Researcher: The target is a bacterial methyltransferase domain protein.

Target sequence: MPATPILSDTFDAILCIHVLEHIQEDRKAIHELYRILKPGGWAGISVPIRLDQKTYEDPSITLPEERERAFGETVHVRYYGYDLVDRLSEAGFHVQMYPGKEVDELSRQKYGLRDDENIFYCTKC

Starting minibinder: QADVSFEIERDGDVSTIRVRYGDRIVRFRIFGPDRDDLVKVIYTLYHLALKAERSGSSRRFSEEELREVAKFLAKNYDEYDYRLLQ

Predicted starting complex, target first:
Amino acid sequence: MPATPILSDTFDAILCIHVLEHIQEDRKAIHELYRILKPGGWAGISVPIRLDQKTYEDPSITLPEERERAFGETVHVRYYGYDLVDRLSEAGFHVQMYPGKEVDELSRQKYGLRDDENIFYCTKC
Amino acid sequence: QADVSFEIERDGDVSTIRVRYGDRIVRFRIFGPDRDDLVKVIYTLYHLALKAERSGSSRRFSEEELREVAKFLAKNYDEYDYRLLQ
Repeated sequence: MPATPILSDTFDAILCIHVLEHIQEDRKAIHELYRILKPGGWAGISVPIRLDQKTYEDPSITLPEERERAFGETVHVRYYGYDLVDRLSEAGFHVQMYPGKEVDELSRQKYGLRDDENIFYCTKC
Repeated sequence: QADVSFEIERDGDVSTIRVRYGDRIVRFRIFGPDRDDLVKVIYTLYHLALKAERSGSSRRFSEEELREVAKFLAKNYDEYDYRLLQ
């Protein structure tokens, strides 16, 4: 079977929701998102995040119970902080954050969206 | 109003969606989440379109195109989570 990699500048839009916190080499993943997105395209990114702290990660923490204590979930490898914007920008994205609190309450209830869900809107020039 | 058609390819937790709207094909790449989070994906897409319009942010897709994608995702994901989409 052919193993053709995804070409650069292929997608008009990307959604990457609750993925990056599972990836050890998250910067490599973010660079790939940038590469495969078309110029003028956008990526919507969301992760569990604490905006009043820097990202916490420790590769030596591998046991599920330790990960839950450190990162909030047994399968997470980091807890993102305010410097997520820097990681996204480093790949070349222009980043705007949309706080979940700005979504009207009826829509949040209808769609199960939490008020602490933050959406990073990333564009490629 | 132009007809909208969709083609979905899934490979594990990754989906590629091709949306035909009039003469245009729009390609989406979606990473993660399981079916329980699809409502958040749809709502994120719709909300980003509205907020980008208000903020004057540049976009390649029209609000109408984004709204049609959100409708498509909602319709197709009803088979996976009936409590979140109607």

Modeller: All structures and binding effects here are computational predictions, not experimental measurements.

Researcher: The first step is S15A, in the binder's second strand, where Ser15 has no lasting contact with the target. What happens?

Modeller: The change is computed to be roughly neutral, so the starting design remains the baseline. Alanine doesn't engage the target either, which probably explains it.

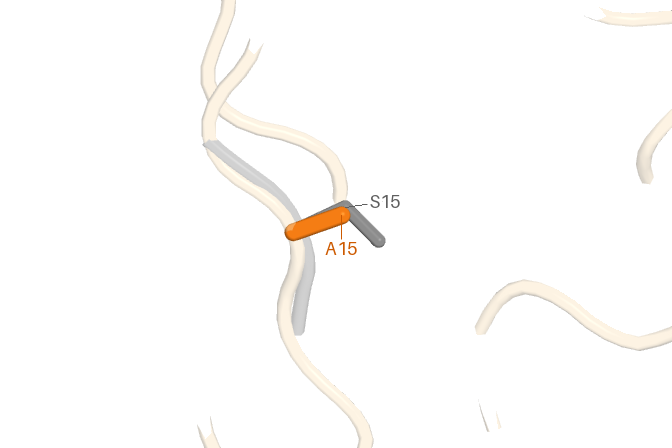
S15A, with the old side chain gray and the new one orange; target residues, otherwise blue, are too distant to appear. These views use one predicted model apiece and draw its polar contacts as dashes; the text counts only contacts that most of the models share.

Researcher: What about T16S, R29I and R59P together? The binder's Thr16 grazes target Phe11. Its Arg29, in the third strand, rests against Phe11 and forms backbone hydrogen bonds with target Ala13 and Leu15, while its loop residue Arg59 hydrogen-bonds to target Tyr121.

Modeller: This set is computed to be strongly favorable and becomes the baseline. The binder shifts: Ser16 settles against Phe11, and Ile29 keeps the backbone pairing while adding target Ile14. Pro59 only brushes target Trp42 and Tyr121, and binder Asp13 reaches target Pro2 and Ala3. Isoleucine plausibly suits this nonpolar strand edge, but no single change can take the credit.

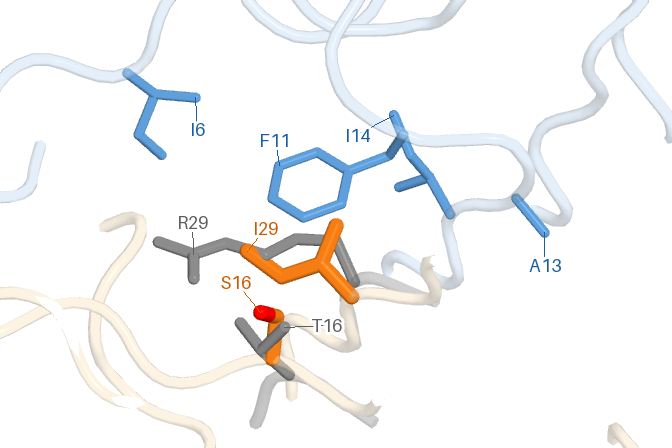
R29I and T16S beside target Ile6, Phe11, Ala13 and Ile14.

Researcher: Next is Y43R, in the binder's first helix. Tyr43 lies against target Tyr111 and Leu113.

Modeller: That is computed to be unfavorable and isn't kept. Arginine hydrogen-bonds to the backbone of target Gly112 and touches Leu113, but sits close to the target's positively charged Arg114. In this pose, repulsion and lost aromatic packing may outweigh the new bond.

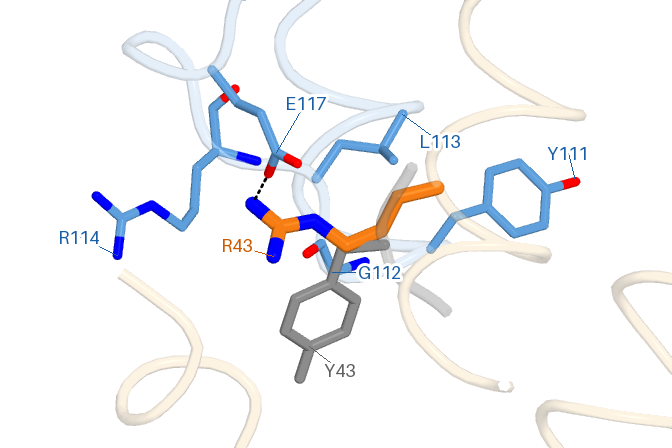
Y43R near target Tyr111, Gly112, Leu113, Arg114 and Glu117.

Researcher: And R18Y with K51R? Binder Arg18 has no regular partner, while Lys51, in the first helix, touches target Tyr98 and forms a salt bridge with Glu102.

Modeller: The pair is computed to be strongly unfavorable, and the baseline stands. The binder cannot be placed reliably on the target, so there are no trustworthy contacts to explain why.

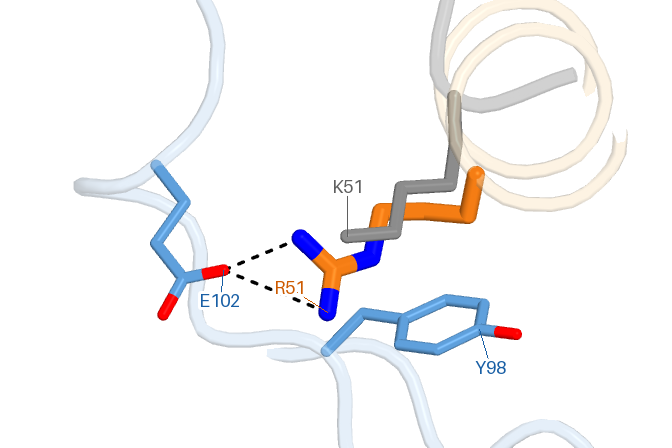
K51R with target Tyr98 and Glu102.

Researcher: What does R27M do? In the binder's third strand, Arg27 touches target Phe11 and pairs with the backbone of Asp12 and Ala13.

Modeller: It is computed to be favorable, giving a new baseline. Met27 rests on Ala13, the pose shifts, and binder Val26 takes over the backbone pairing as Ile25 meets Phe11. The strand appears to slide by one residue, perhaps because an uncharged side chain suits that alignment.

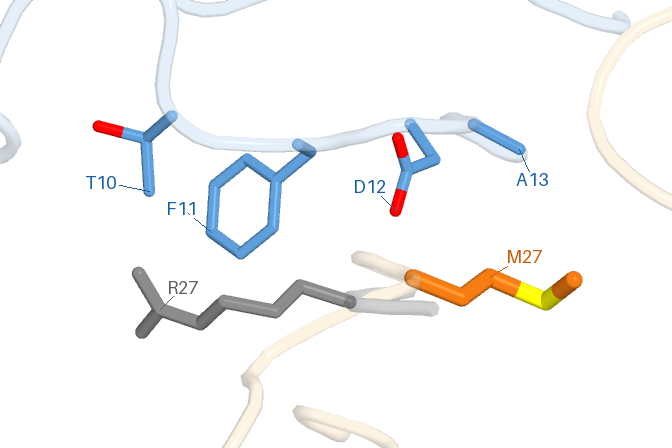
R27M alongside target Thr10, Phe11, Asp12 and Ala13.

Researcher: Now D11E, I30L and A74S. Binder Asp11 skims the target's N-terminus, and Ala74 has no stable contact. Binder Ile30 pairs with the backbone of target Leu15 and Ile17 and touches Cys16 and Val19.

Modeller: Together they are computed to be about neutral and aren't retained. Glu11 hydrogen-bonds to the backbone of target Ala3, while Leu30 keeps the pairing and binder Val14 picks up Val19. These conservative swaps seem to preserve the essentials.

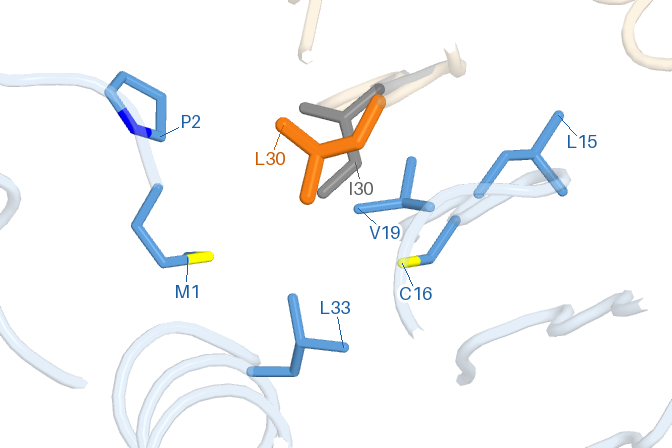
I30L with target residues including Leu15, Cys16, Val19 and Leu33.

Researcher: How about I42P? Ile42 sits in the binder's first helix without a persistent target contact.

Modeller: Proline there is computed to be unfavorable, so isoleucine stays. It makes no steady contact either, but binder Leu48 loses target Tyr98 and binder Arg60 loses target Asp12. Proline lacks the backbone hydrogen that a helix uses for bonding, so it may distort this one.

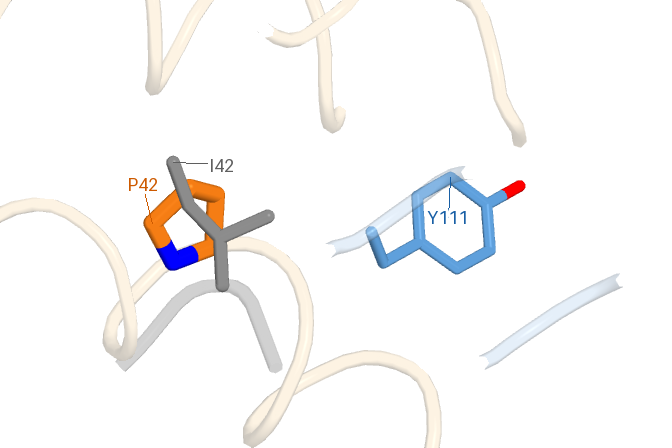
I42P near target Tyr111.

Researcher: The next step combines R18F, H47E and R60G. Binder Arg18 grazes target Thr4 and Ile6, and binder His47 nestles against target Tyr98, Val103 and Ile119. The binder's Arg60 forms a salt bridge with target Asp12 and bonds to the backbone of Pro39.

Modeller: The combination is computed to be unfavorable and is dropped. Phe18 gains target Ile6 and Phe11, but Glu47 hardly reaches its neighbors and Gly60 disengages. A carboxylate probably fits that nonpolar patch poorly, though its effect isn't isolated.

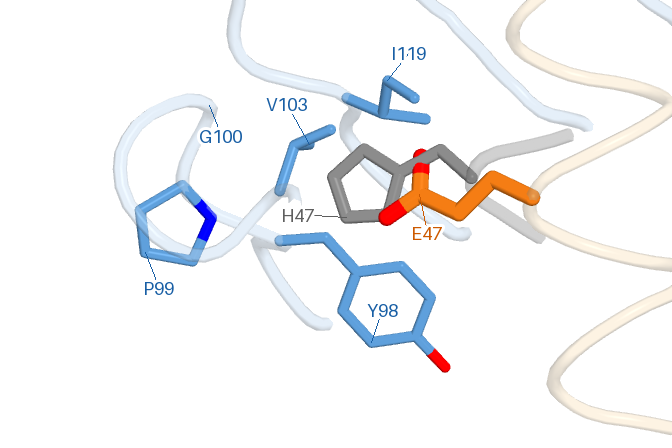
H47E facing target Tyr98, Pro99, Gly100, Val103 and Ile119.

Researcher: What of M27V and I30F? Binder Met27 touches target Ala13, and Ile30 still has its backbone pairing and its contacts with target Cys16 and Val19.

Modeller: The net effect is computed to be roughly neutral, leaving the baseline alone. Val27 meets target Phe11 and Ile14 and pairs with Ala13 and Leu15, while Phe30 merely brushes Val19. The strand seems to slide back, trading one set of contacts for another.

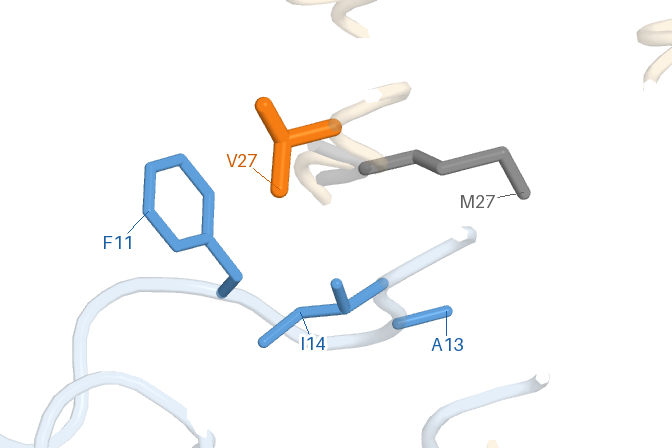
M27V beside target Phe11, Ala13 and Ile14.

Researcher: Then G32S with L48I. The binder's loop residue Gly32 pairs with the backbone of target Ile17, and its helical Leu48 sits against target Trp42, Tyr98 and Tyr121.

Modeller: These are computed to be unfavorable, and neither carries forward. Ser32 loses the backbone bond, and Ile48 exchanges Tyr98 for target Gly44. Glycine's flexibility, leucine's shape or both may matter.

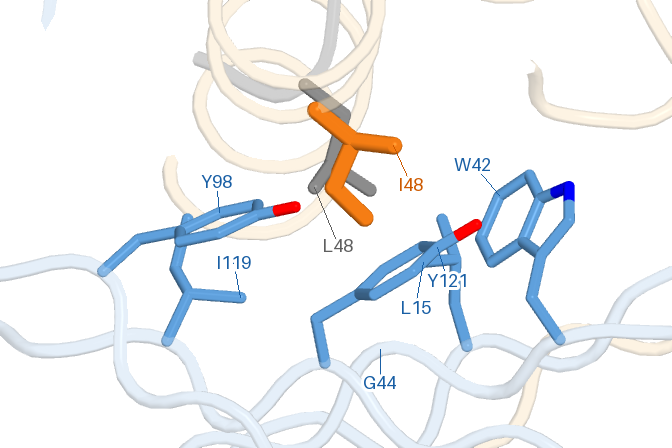
L48I among target Leu15, Trp42, Gly44, Tyr98, Ile119 and Tyr121.

Researcher: And F28W with R60F? Binder Phe28 touches target Pro2, Ile6, Phe11 and Ile36 and pairs with Ala13 and Leu15. Binder Arg60 bridges to target Asp12 but lies near the positive Lys38.

Modeller: This step is computed to be essentially neutral and isn't adopted. Trp28 keeps the same contacts. Phe60 still touches target Asp12 and Gly40, and relief from repulsion may offset its lost polar bonds.

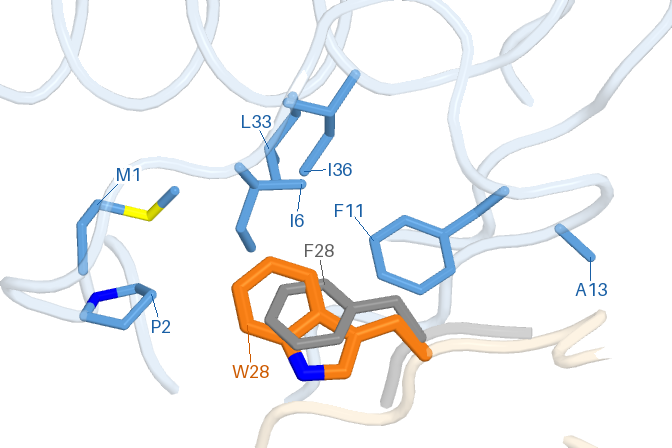
F28W with target residues including Pro2, Ile6, Phe11 and Ile36.

Researcher: What about F28L with Y43R? Phe28 sits as just described, and binder Tyr43 now contacts target Val103, Leu113 and Glu117.

Modeller: The pair is computed to be favorable, and both enter the baseline. Leu28 keeps Phe11 and the backbone pairing. Arg43 again bonds to target Gly112 near Arg114, but now also forms a salt bridge with Glu117, and binder Arg54 gains a hydrogen bond to target Ser107. Y43R alone is unfavorable on the earlier baseline, so the shifted pose, Leu28 or both may make the difference.

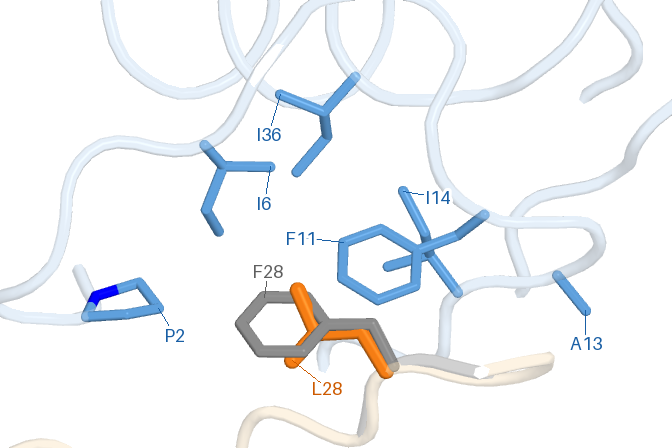
F28L near target Pro2, Ile6, Phe11, Ala13, Ile14 and Ile36.

Researcher: Next come K40A and Y46R in the binder's first helix. Lys40 touches target His18, and Tyr46 touches target Tyr111.

Modeller: They are computed to be about neutral, so the baseline holds. Ala40 makes only glancing contacts, but binder Asp37 hydrogen-bonds to His18, possibly compensating. Arg46 still lies against Tyr111.

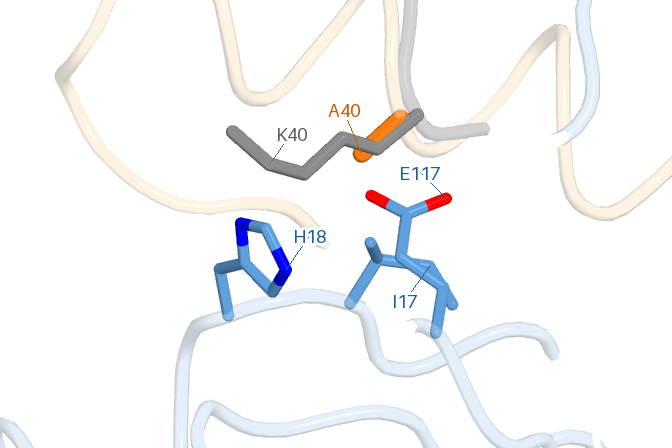
K40A beside target Ile17, His18 and Glu117.

Researcher: How does L66E fare? Leu66, in the binder's second helix, leans on target Trp42.

Modeller: Glutamate is computed to be unfavorable, and leucine stays. Glu66 still reaches Trp42, but putting a charge against that ring probably costs hydration. Binder Pro59 and Arg60 also lose hydrogen bonds to the target.

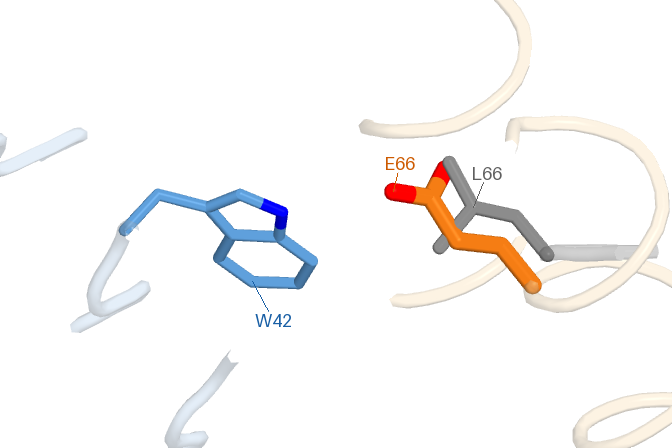
L66E next to target Trp42.

Researcher: Now L28S, L50H and K51W. Binder Leu28 has its strand pairing and touches target Phe11. Binder Leu50 skims target Val103, Ser107 and Tyr111, and Lys51 touches target Tyr98.

Modeller: The trio is computed to be unfavorable and is set aside. Ser28 keeps those contacts, His50 meets Val103, and Trp51 spans target Tyr98, Glu102 and Val103. Losses elsewhere, such as binder Ile30 leaving target Val19, may contribute, but the contacts give no clear cause.

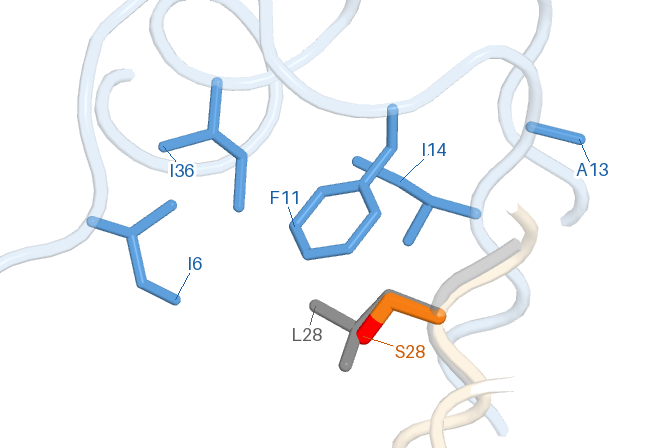
L28S with target Ile6, Phe11, Ala13, Ile14 and Ile36.

Researcher: And L50I with R54H? Leu50 has those light contacts, while binder Arg54 forms a salt bridge with target Asp104 and a hydrogen bond with Ser107.

Modeller: The result is computed to be near neutral, and neither is kept. Ile50 settles on target Tyr111 while His54 lets go of the target, so gain and loss may cancel.

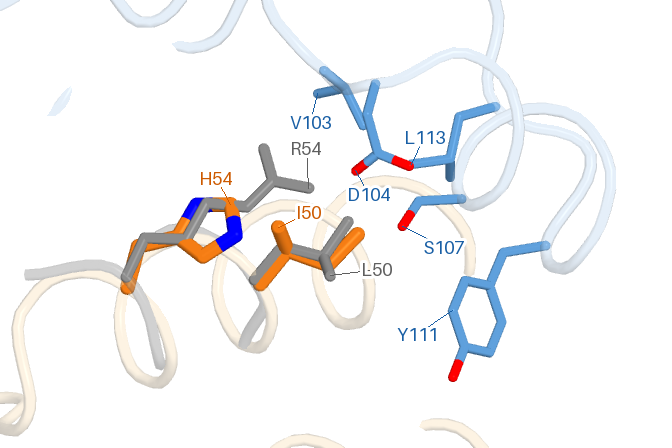
L50I and R54H near target Val103, Asp104, Ser107, Tyr111 and Leu113.

Researcher: What about H47D alone? Binder His47 contacts target Tyr98, Val103, Leu113 and Ile119.

Modeller: That change is computed to be unfavorable, so histidine remains. Asp47 retains only Ile119. A short, charged side chain likely covers this nonpolar patch poorly, consistent with the step containing H47E.

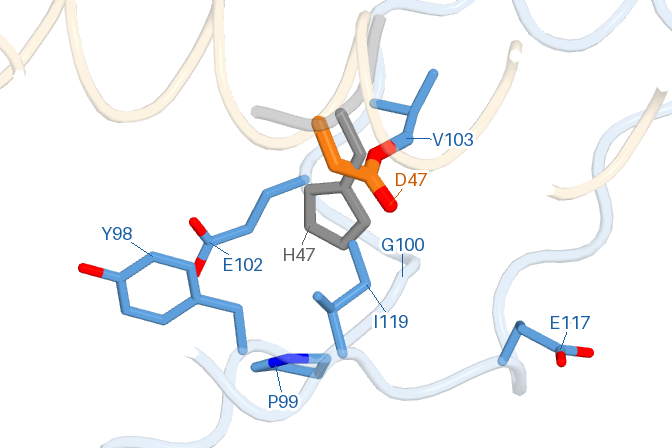
H47D with target residues including Tyr98, Glu102, Val103, Glu117 and Ile119.

Researcher: And F31L? Phe31, in the binder's third strand, only grazes target Ile17 and Val19.

Modeller: It is computed to be roughly neutral, with no update to the baseline. Leucine touches the same residues just as lightly, suggesting this side chain contributes little in this pose.

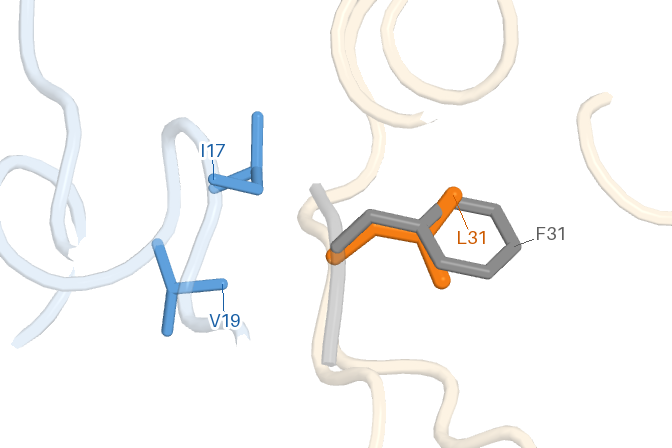
F31L beside target Ile17 and Val19.

Researcher: Which design comes out best overall?

Modeller: The one carrying T16S, R27M, F28L, R29I, Y43R and R59P. It is computed to be strongly favorable relative to the start, with a confidently predicted interface.

Its sequence: QADVSFEIERDGDVSSIRVRYGDRIVMLIIFGPDRDDLVKVIRTLYHLALKAERSGSSPRFSEEELREVAKFLAKNYDEYDYRLLQ

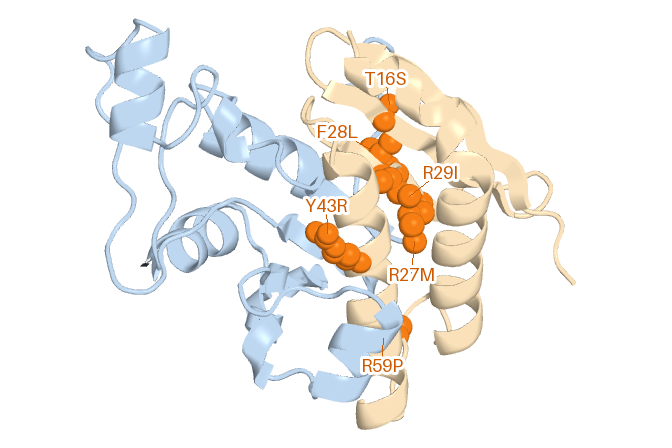
The whole final complex, with the target pale blue, the binder pale orange and side chains that differ from the start as orange spheres.

Researcher: So what does this target want from a binder?

Modeller: The predictions favor a largely nonpolar strand running along target Asp12 to Ile17. Binder Val26, Leu28, Ile30 and Gly32 supply backbone hydrogen bonds, while Ile25, Met27 and Ile29 add hydrophobic packing. Several hydrophobic swaps along this strand are tolerated.

They also favor an intact helix alongside it, with binder His47 covering the patch around target Val103 and Ile119, and Leu48 against target Trp42, Tyr98 and Tyr121. Binder position 66 does better with leucine than glutamate against Trp42. Charged side chains appear to fit where they find partners, as binder Arg43 does with target Glu117, though the salt bridges from Arg54 and Arg60 seem replaceable.

The predictions argue against proline within that helix, acidic residues at binder positions 47 and 66, and a positive charge beside target Arg114 without an acidic partner.